Mutating a nanobody against a type 11 methyltransferase

Let us begin with the surface the binder covered: a patch of helices and loops, mixing hydrophobic and polar side chains, on a type 11 methyltransferase from Gammaproteobacteria. Every structure and outcome here was a computer prediction, and none was checked by experiment.

The target sequence was: MKPFSPALRRTLSPTLPLMAALLLTPAFASVAADNSQAVAKAVANVQTLLKAPFHQAELEQDKSRLPVKMVQFLNITPGMTVMDLGAGGGYSTEILSAAVGDKGTVYAQNNHHLEQMASGKIIQQLYSRIEAGKLDNVKAEIWEMDAIPLHNQLDLVFWGNNIHDYYHSIGEQGTLAILKNVYAALKPGATFAVVDHIGTAGNDNAKLHRIQPELIKAVLEKAGFVDAETSDIYHNAADSHELSVFDKQIFGHTDRYFIKVKKP

The starting nanobody was: QVKLQESGGGLVQPGGSLRLSCASSVPLINIFFIGWYRQAPGKQRELVAGILRGGFTTYADSVKGRFTISRDDAKNTVFLQMNSLTTEDTAVYYCNAEIDKDLRAVDYWGQGTQVTVSS

The predicted pose of the binder on its target:
């Protein structure tokens, strides 16, 4: 199968632009307005969630995770089928559940290692959150990261604050195996998003629980993802990258890299 | 390589209070999960209360509302405040630290401290 080159797709004939502009303007404007309204609806759903009584224990995380801006950057719309990869106790799962609404679906994925940690209390936290929030569109699944049994089904996968653990423990090739499994689960044109704590070259980033942004971008490209875009919403100039992410001075306020890419 | 030292156990009357301490040889922020477990004679060890590195706490149903887990990172110490004690709370209480190392859970245990609730 030949890779299609990114055609300079907008090489238009002079006669086509006039008629195409007339024919496309109403349809293009209508599609853009519908998409913008859909994102605004997802944002409104999240804003309602943030005010819900059961969510109020998360107010400090909301300040650091900026869930409205995250949904906006990712262009999440109601009805999407998405995955929270490495969901843990389900903070991001809760946000995604609200964003995609009752006609959408969220897979909250955890592997067997995380299922066993803390005597199962992380998974208990996830289920308690699902029950308390009546998150009926969430499917909590125990799957290994490189054996997710979905193919061409997902509109978005979100992987928050966790890729550094895999990169440092199983290397670039082990991480690439995970990313190729994620790639297979995504629809063509769908989004994969990664957030992690920024590390500086030369530091012991494994010990600090950080990762160099260029390592993330490189392994995403090797997995076949394209059209990388970043967001500055998690930038924090006060974070020197010299401290463990768990140090009291920086915990919850680390400088973080936020990138989205597409499956072609 | 994590050492845990419990203290604060003892004899107390029903309705009384005790505060258990667990001192860690390493900074608490390096520990993924810290739990208080208890084992009564003839029973299996059970999780009583736990705290994740991010501050999320969990409690056994039998102690909710009576027991509070907390941490002091400056002192490398985790506490269990136990109020409204009953004879059913009589047990050896163990501190547990779980570290995520190379994507594996590694557990460390203290020696335990006896709590006896008796008239």
């Amino acid at each position: 199968m030949k890779p299609f080159s990114p055609a300079l797709r907008r090489t238009l004939s002079p006669t086509l632009p006039l008629m195409a502009a007339l024919l496309l303007t109403p349809a293009f404007a209508s599609v853009a307005a519908d998409n913008s309204q859909a994102v605004a609806k997802a944002v409104a759903n999240v804003q309602t969630l943030l005010k819900a009584p059961f969510h109020q224990a998360e107010l400090e995380q909301d300040k650091s995770r900026l869930p409205v801006k995250m949904v906006q950057f990712l262009n999440i719309t109601p009805g999407m089928t998405v995955m929270d990869l490495g969901a843990g106790g389900g903070y991001s799962t809760e946000i995604l559940s609200a964003a995609v609404g009752d006609k959408g679906t969220v897979y909250a994925q955890n592997n067997h290692h995380l299922e066993q940690m803390a005597s199962g209390k992380i998974i208990q936290q996830l289920y308690s959150r699902i029950e308390a929030g009546k998150l009926d569109n969430v499917k909590a699944e125990i799957w290994e990261m490189d054996a997710i049994p979905l193919h061409n089904q997902l509109d978005l996968v979100f992987w928050g604050n966790n890729i550094h653990d895999y990169y440092h423990s199983i290397g670039e090739q082990g991480t690439l195996a995970i990313l190729k499994n994620v790639y297979a689960a995504l629809k063509p044109g769908a989004t994969f998003a990664v957030v992690d704590h920024i590390g500086t070259a030369g530091n012991d980033n494994a010990k600090l629980h950080r990762i160099q942004p260029e390592l993330i971008k490189a392994v995403l490209e090797k997995a076949g993802f394209v059209d990388a875009e970043t967001s500055d919403i998690y930038h924090n100039a006060a974070d020197s990258h010299e401290l463990s992410v768990f140090d009291k001075q920086i915990f919850g306020h680390t400088d973080r890299y936020f990138i989205k890419v597409k499956k072609p | 390589q994590v050492k845990l030292q419990e203290s604060g156990g003892g004899l107390v009357q029903p309705g009384g209070s005790l505060r258990l301490s667990c001192a860690s040889s390493v900074p608490l922020i390096n520990i993924f999960f810290i739990g208080w477990y208890r084992q009564a004679p003839g029973k299996q060890r059970e999780l009583v209360a736990g705290i994740l590195r991010g501050g999320f706490t969990t409690y056994a149903d039998s102690v909710k509302g009576r027991f509070t887990i907390s941490r002091d990172d400056a002192k490398n110490t985790v506490f269990l405040q136990m109020n409204s004690l009953t004879t059913e709370d009589t047990a050896v209480y163990y501190c547990n630290a779980e570290i995520d190392k190379d994507l594996r859970a590694v557990d460390y245990w203290g020696q335990g401290t006896q709590v006896t609730v008796s008239s």

Residues were numbered sequentially along each chain, without an antibody numbering scheme. The binder's CDR1 loop reached target Met117, Ala118, Ile122, Phe246 and Phe251. CDR2 lay along the target helix bearing Lys121 and Gln125, while CDR3 contacts ran from target His113 to Ser169. Each mutant was built on the running best, initially the starting nanobody.

The first mutant combined Phe56 to Trp in CDR2 with Ala105 to Leu in CDR3. Phe56 had rested against target Gln125, and Ala105 had grazed target His113 and Met117. Predicted binding moved downward. No reliable pose emerged; either larger side chain might have crowded the interface, but their effects could not be separated.

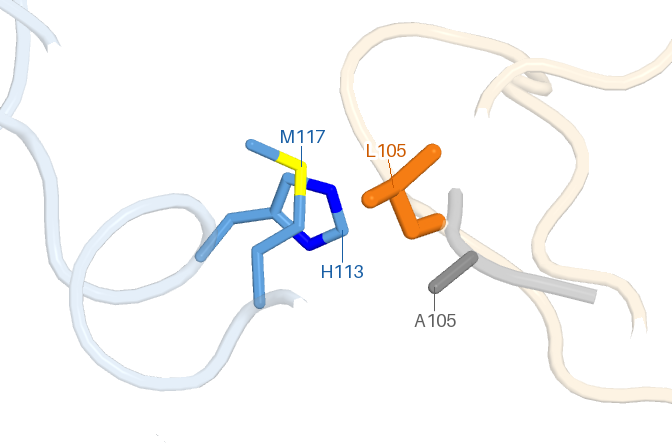
Ala105 to Leu, with the old side chain gray, the new one orange, and target His113 and Met117 blue. Dashes in these pictures mark polar contacts in a single prediction; the description keeps to bonds found in a majority of the models.

Next came Gly54 to Arg in CDR2, where glycine had made no consistent target contact. Carrying this mutation, the binder was predicted to bind less well than the running best. Its placement was uncertain, but the loop may have needed glycine's small size or backbone freedom.

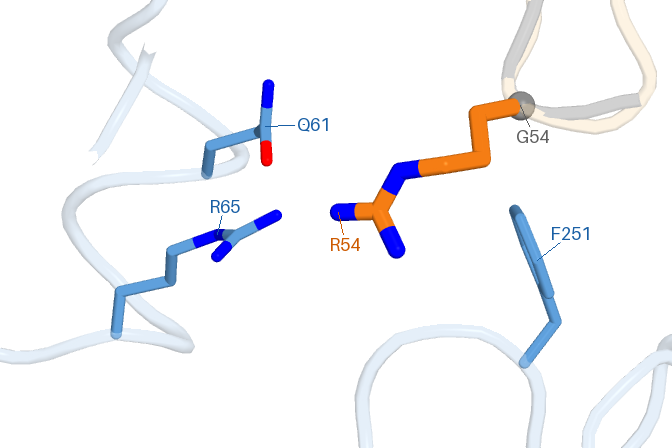
Gly54 to Arg, laid onto the earlier pose, with target Gln61, Arg65 and Phe251.

Asp102 to Leu replaced a CDR3 residue that had only brushed target Ser169. The computed verdict was neutral, and the mutation was not kept. Without a dependable pose, the contacts offered no explanation.

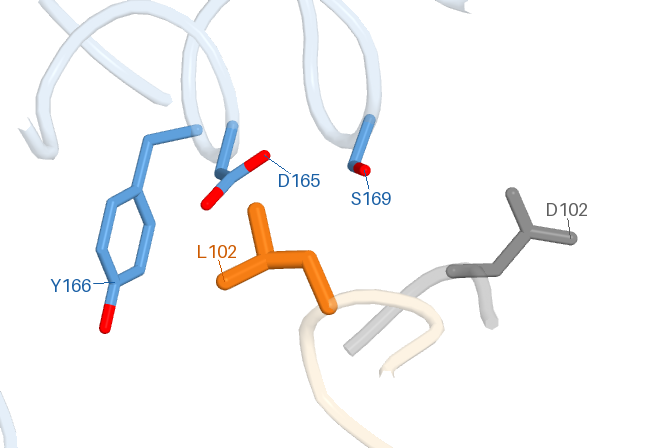
Asp102 to Leu, with target Asp165, Tyr166 and Ser169.

In CDR1, Phe33 to Val removed a ring that had leaned on target Ala118. With valine present, modelled binding appeared diminished. The binder could not be placed confidently, and valine was perhaps too short to cover that small target residue.

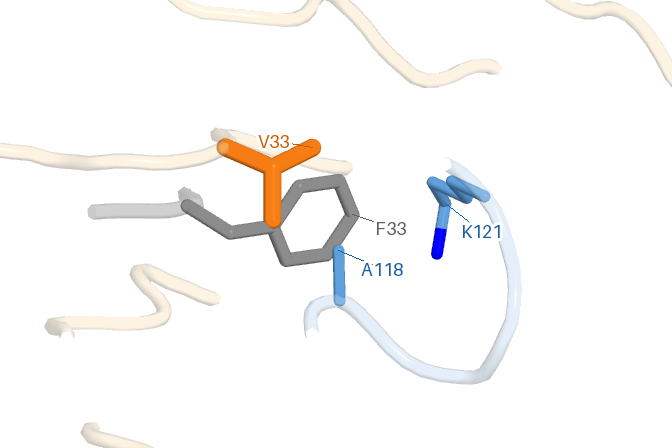
Phe33 to Val, with target Ala118 and Lys121.

Arg104 to Tyr changed a CDR3 residue in faint contact with target His113. Predicted binding was reduced. The pose was unresolved, so I could only suggest that this peripheral site suited a flexible polar chain better than a ring.

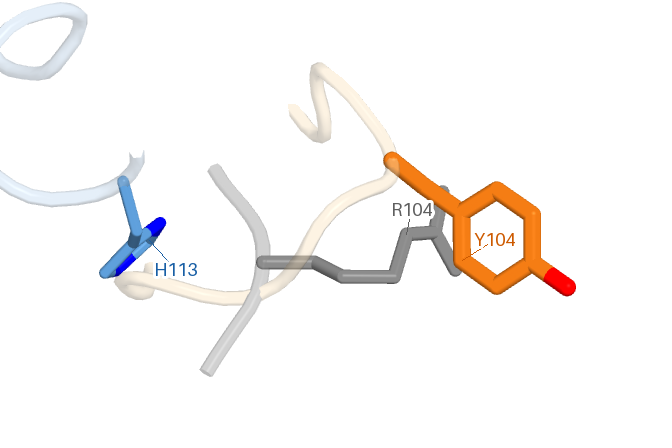
Arg104 to Tyr, superimposed on the earlier pose, with target His113.

Glu98 to Asp shortened a CDR3 side chain that had pressed against target Met117 and hydrogen-bonded to the backbone of target Ala118. Swapped into the running best, it impaired computed binding. No trustworthy pose remained. Aspartate kept the charge but was one carbon shorter, plausibly leaving that hydrogen bond out of reach.

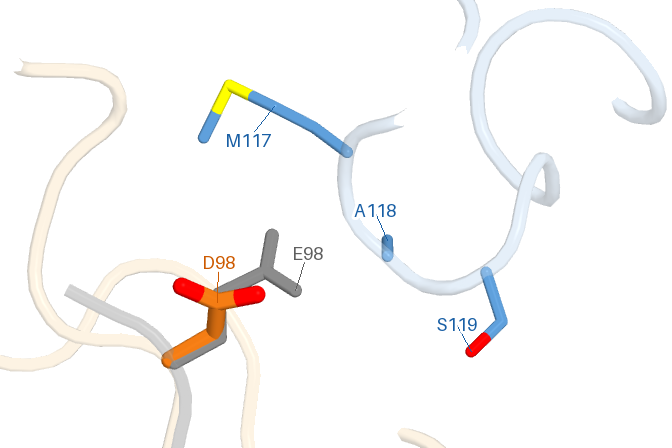
Glu98 to Asp, laid onto the earlier pose, with target Met117, Ala118 and Ser119.

Arg104 to Gln returned to the arginine that had skimmed target His113. Predicted binding showed no clear movement, and arginine stayed. Glutamine made the same light contact, suggesting that the positive charge was dispensable.

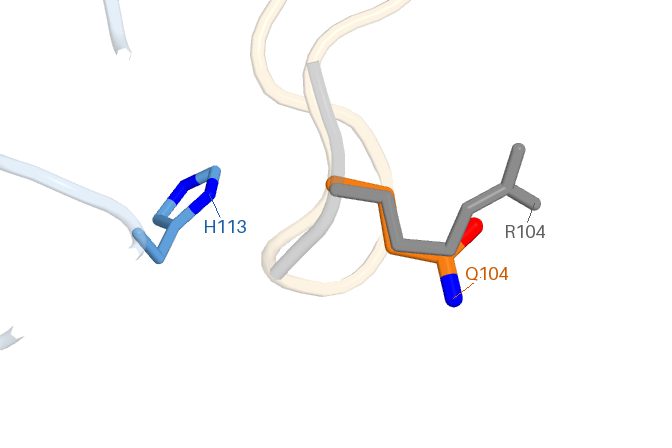
Arg104 to Gln, with target His113.

Asp100 to Glu lengthened a CDR3 residue that had hydrogen-bonded to target His113 and touched target Met117. Carrying it, the binder was essentially unchanged in predicted binding. Glutamate kept the methionine contact, lost the hydrogen bond and sat near the like charge of target Asp165, while binder Ile29 picked up target Asp247. Gains and losses may have cancelled, and the starting design remained the running best.

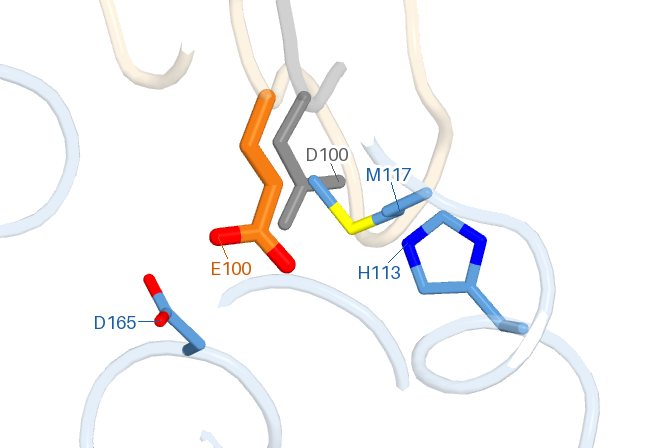
Asp100 to Glu, with target His113, Met117 and Asp165.

Phe33 to Trp enlarged the CDR1 ring lying against target Ala118. The computed verdict was favorable, and this became the running best. Tryptophan still met Ala118, although binder Ile29 lost target Phe251 and binder Leu52 lost target Ile122. Those contacts did not explain the gain, but taken with the valine result, it suggested that a broad ring covered this spot better.

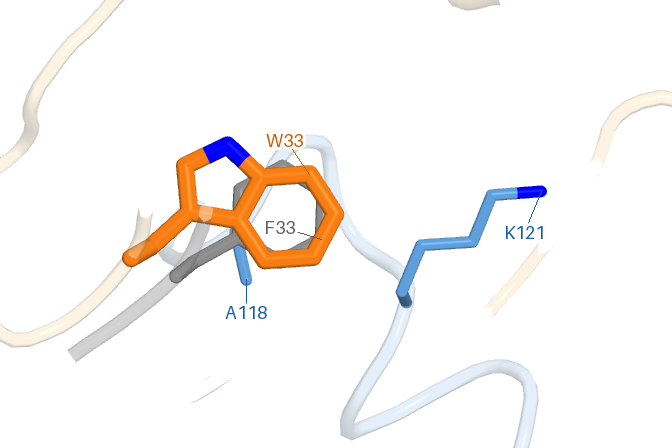
Phe33 to Trp, with target Ala118 and Lys121.

Next door, Phe32 to Ile replaced a ring that had contacted target Met117 and Ile122. In its presence, modelled binding appeared enhanced, and the mutation was carried forward. Isoleucine kept only Met117, but binder Ile29 regained target Phe251, and binder Leu52 met target Lys121 and Ile122. The smaller hydrophobic side chain may have let its neighbors settle closer.

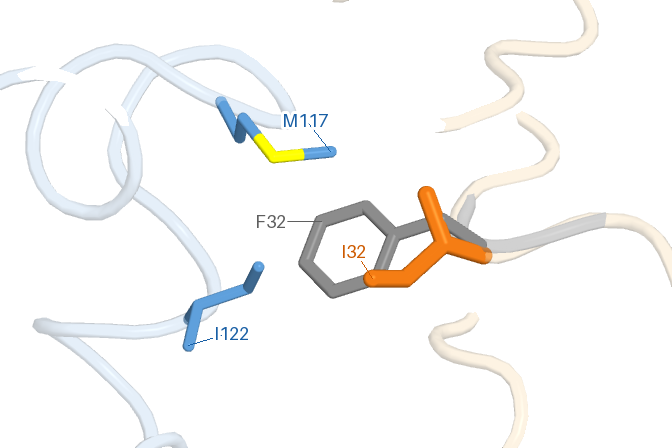
Phe32 to Ile, with the old binder laid onto the new pose, and target Met117 and Ile122.

Arg104 to Glu reversed the charge of the CDR3 residue grazing target His113. Predicted binding was reduced, so arginine stayed. The glancing contact persisted, but binder Asp100 now lay close to target Asp165. Extra negative charge near an acidic part of the target was a plausible liability, one that neutral glutamine had avoided.

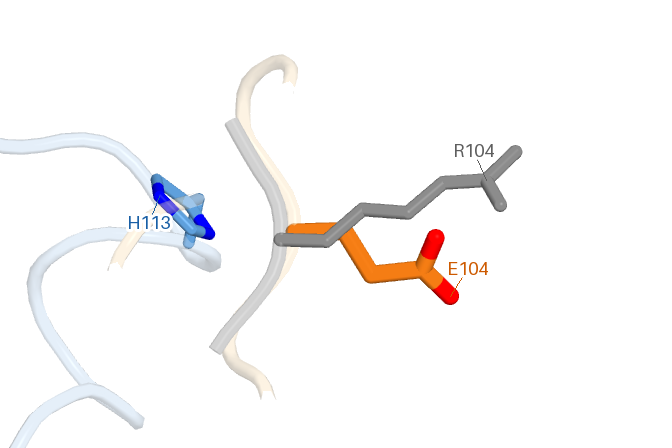
Arg104 to Glu, with target His113.

Glu98 to Tyr put an aromatic ring where glutamate had touched target Met117 and bonded to the backbone of target Ala118. Swapped into the running best, it severely impaired computed binding. No convincing pose was found. Together with the aspartate result, this suggested a need for both the carboxylate and the length to deliver it.

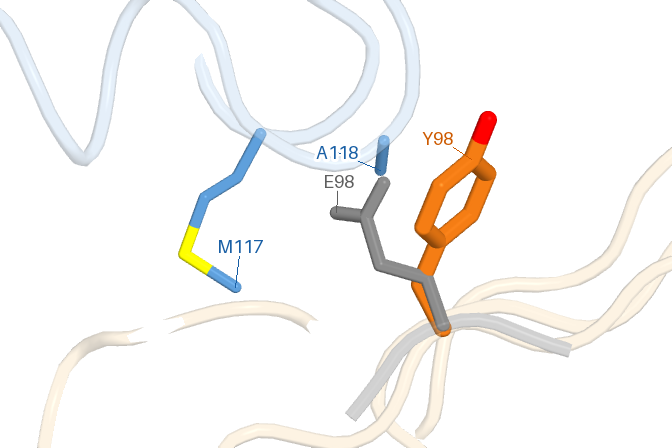
Glu98 to Tyr, superimposed on the earlier pose, with target Met117 and Ala118.

Ile29 to Leu moved the branch point of a CDR1 side chain that had nestled against target Phe246 and Phe251. Predicted binding moved sharply upward, giving a new running best. Leucine held both rings and also reached target Lys248. With size unchanged, shape was the likely reason: branching farther from the backbone may have fitted this loop better.

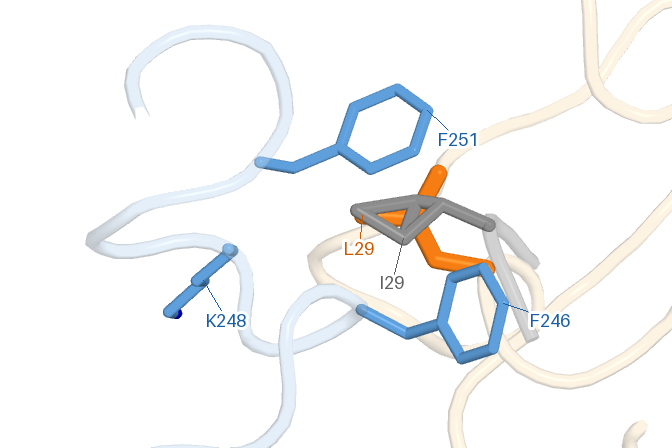
Ile29 to Leu, with target Phe246, Lys248 and Phe251.

Another mutant paired Thr58 to Phe in CDR2 with Asp100 to Tyr in CDR3. Thr58 had touched target Lys121; Asp100 had bonded to target His113 and rested on target Met117. Carrying both, the binder improved in predicted binding, and both were kept. Phe58 spanned target Lys121 and Gln124, while Tyr100 met target Met117 and Asp165. A backbone hydrogen bond to target His113 passed from binder Leu103 to Ala105, which also settled against target Met117. Broader packing and one fewer acid near Asp165 could both have helped, but neither mutation was tested alone.

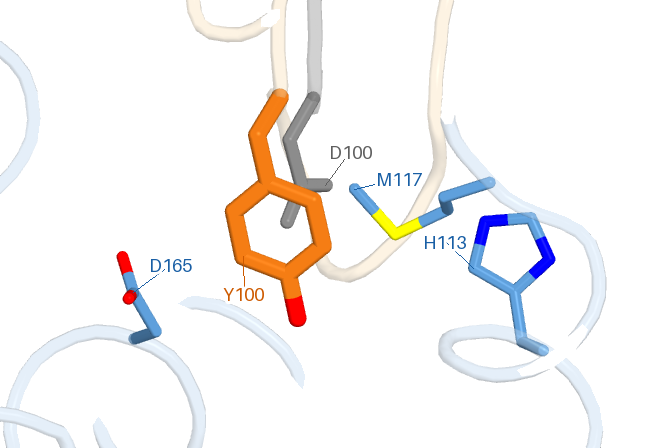
Asp100 to Tyr, with target His113, Met117 and Asp165.

Leu29 to Val trimmed the CDR1 residue touching target Phe246, Lys248 and Phe251. The computed verdict was unfavorable, and leucine stayed. Valine kept both rings but lost Lys248, although binder Asn30 gained contact with target Phe246. Like isoleucine, valine branched close to the backbone and probably filled the site less well.

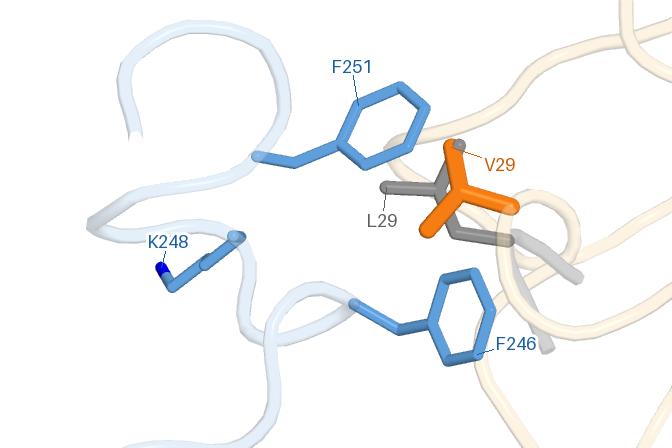
Leu29 to Val, with target Phe246, Lys248 and Phe251.

The overall best therefore carried Ile29 to Leu, Phe32 to Ile, Phe33 to Trp, Thr58 to Phe and Asp100 to Tyr. Its interface was confidently modelled, and its predicted binding was far better than at the start.

Its sequence was: QVKLQESGGGLVQPGGSLRLSCASSVPLLNIIWIGWYRQAPGKQRELVAGILRGGFTFYADSVKGRFTISRDDAKNTVFLQMNSLTTEDTAVYYCNAEIYKDLRAVDYWGQGTQVTVSS

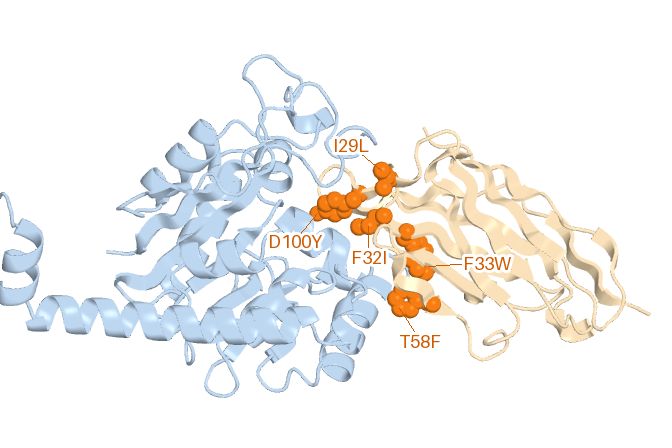
The final complex, with the target pale blue, the binder pale orange, and side chains differing from the start as orange spheres.

So what did this target want from a binder? In CDR1, the predictions favored well-fitted hydrophobic side chains: leucine at 29 against target Phe246, Lys248 and Phe251, isoleucine at 32 against target Met117, and tryptophan at 33 over target Ala118 and Lys121. They favored glutamate at 98 to reach the backbone of target Ala118 and, as a pair, aromatic rings at 58 and 100.

Other binder contacts were never varied, so their preferences remained unknown. Framework Tyr37 hydrogen-bonded to target Ser119, Leu47 and Leu52 lined the target helix, Arg53 met target Phe246, and Leu103 covered target Asp165, Tyr166 and Ser169.

The predictions argued against valine at binder positions 29 or 33, aspartate or especially tyrosine at 98, arginine at 54, tyrosine or glutamate at 104, and enlarging 56 and 105 together. Across this surface, they favored matching each side chain's shape and reach to its site over simply adding bulk.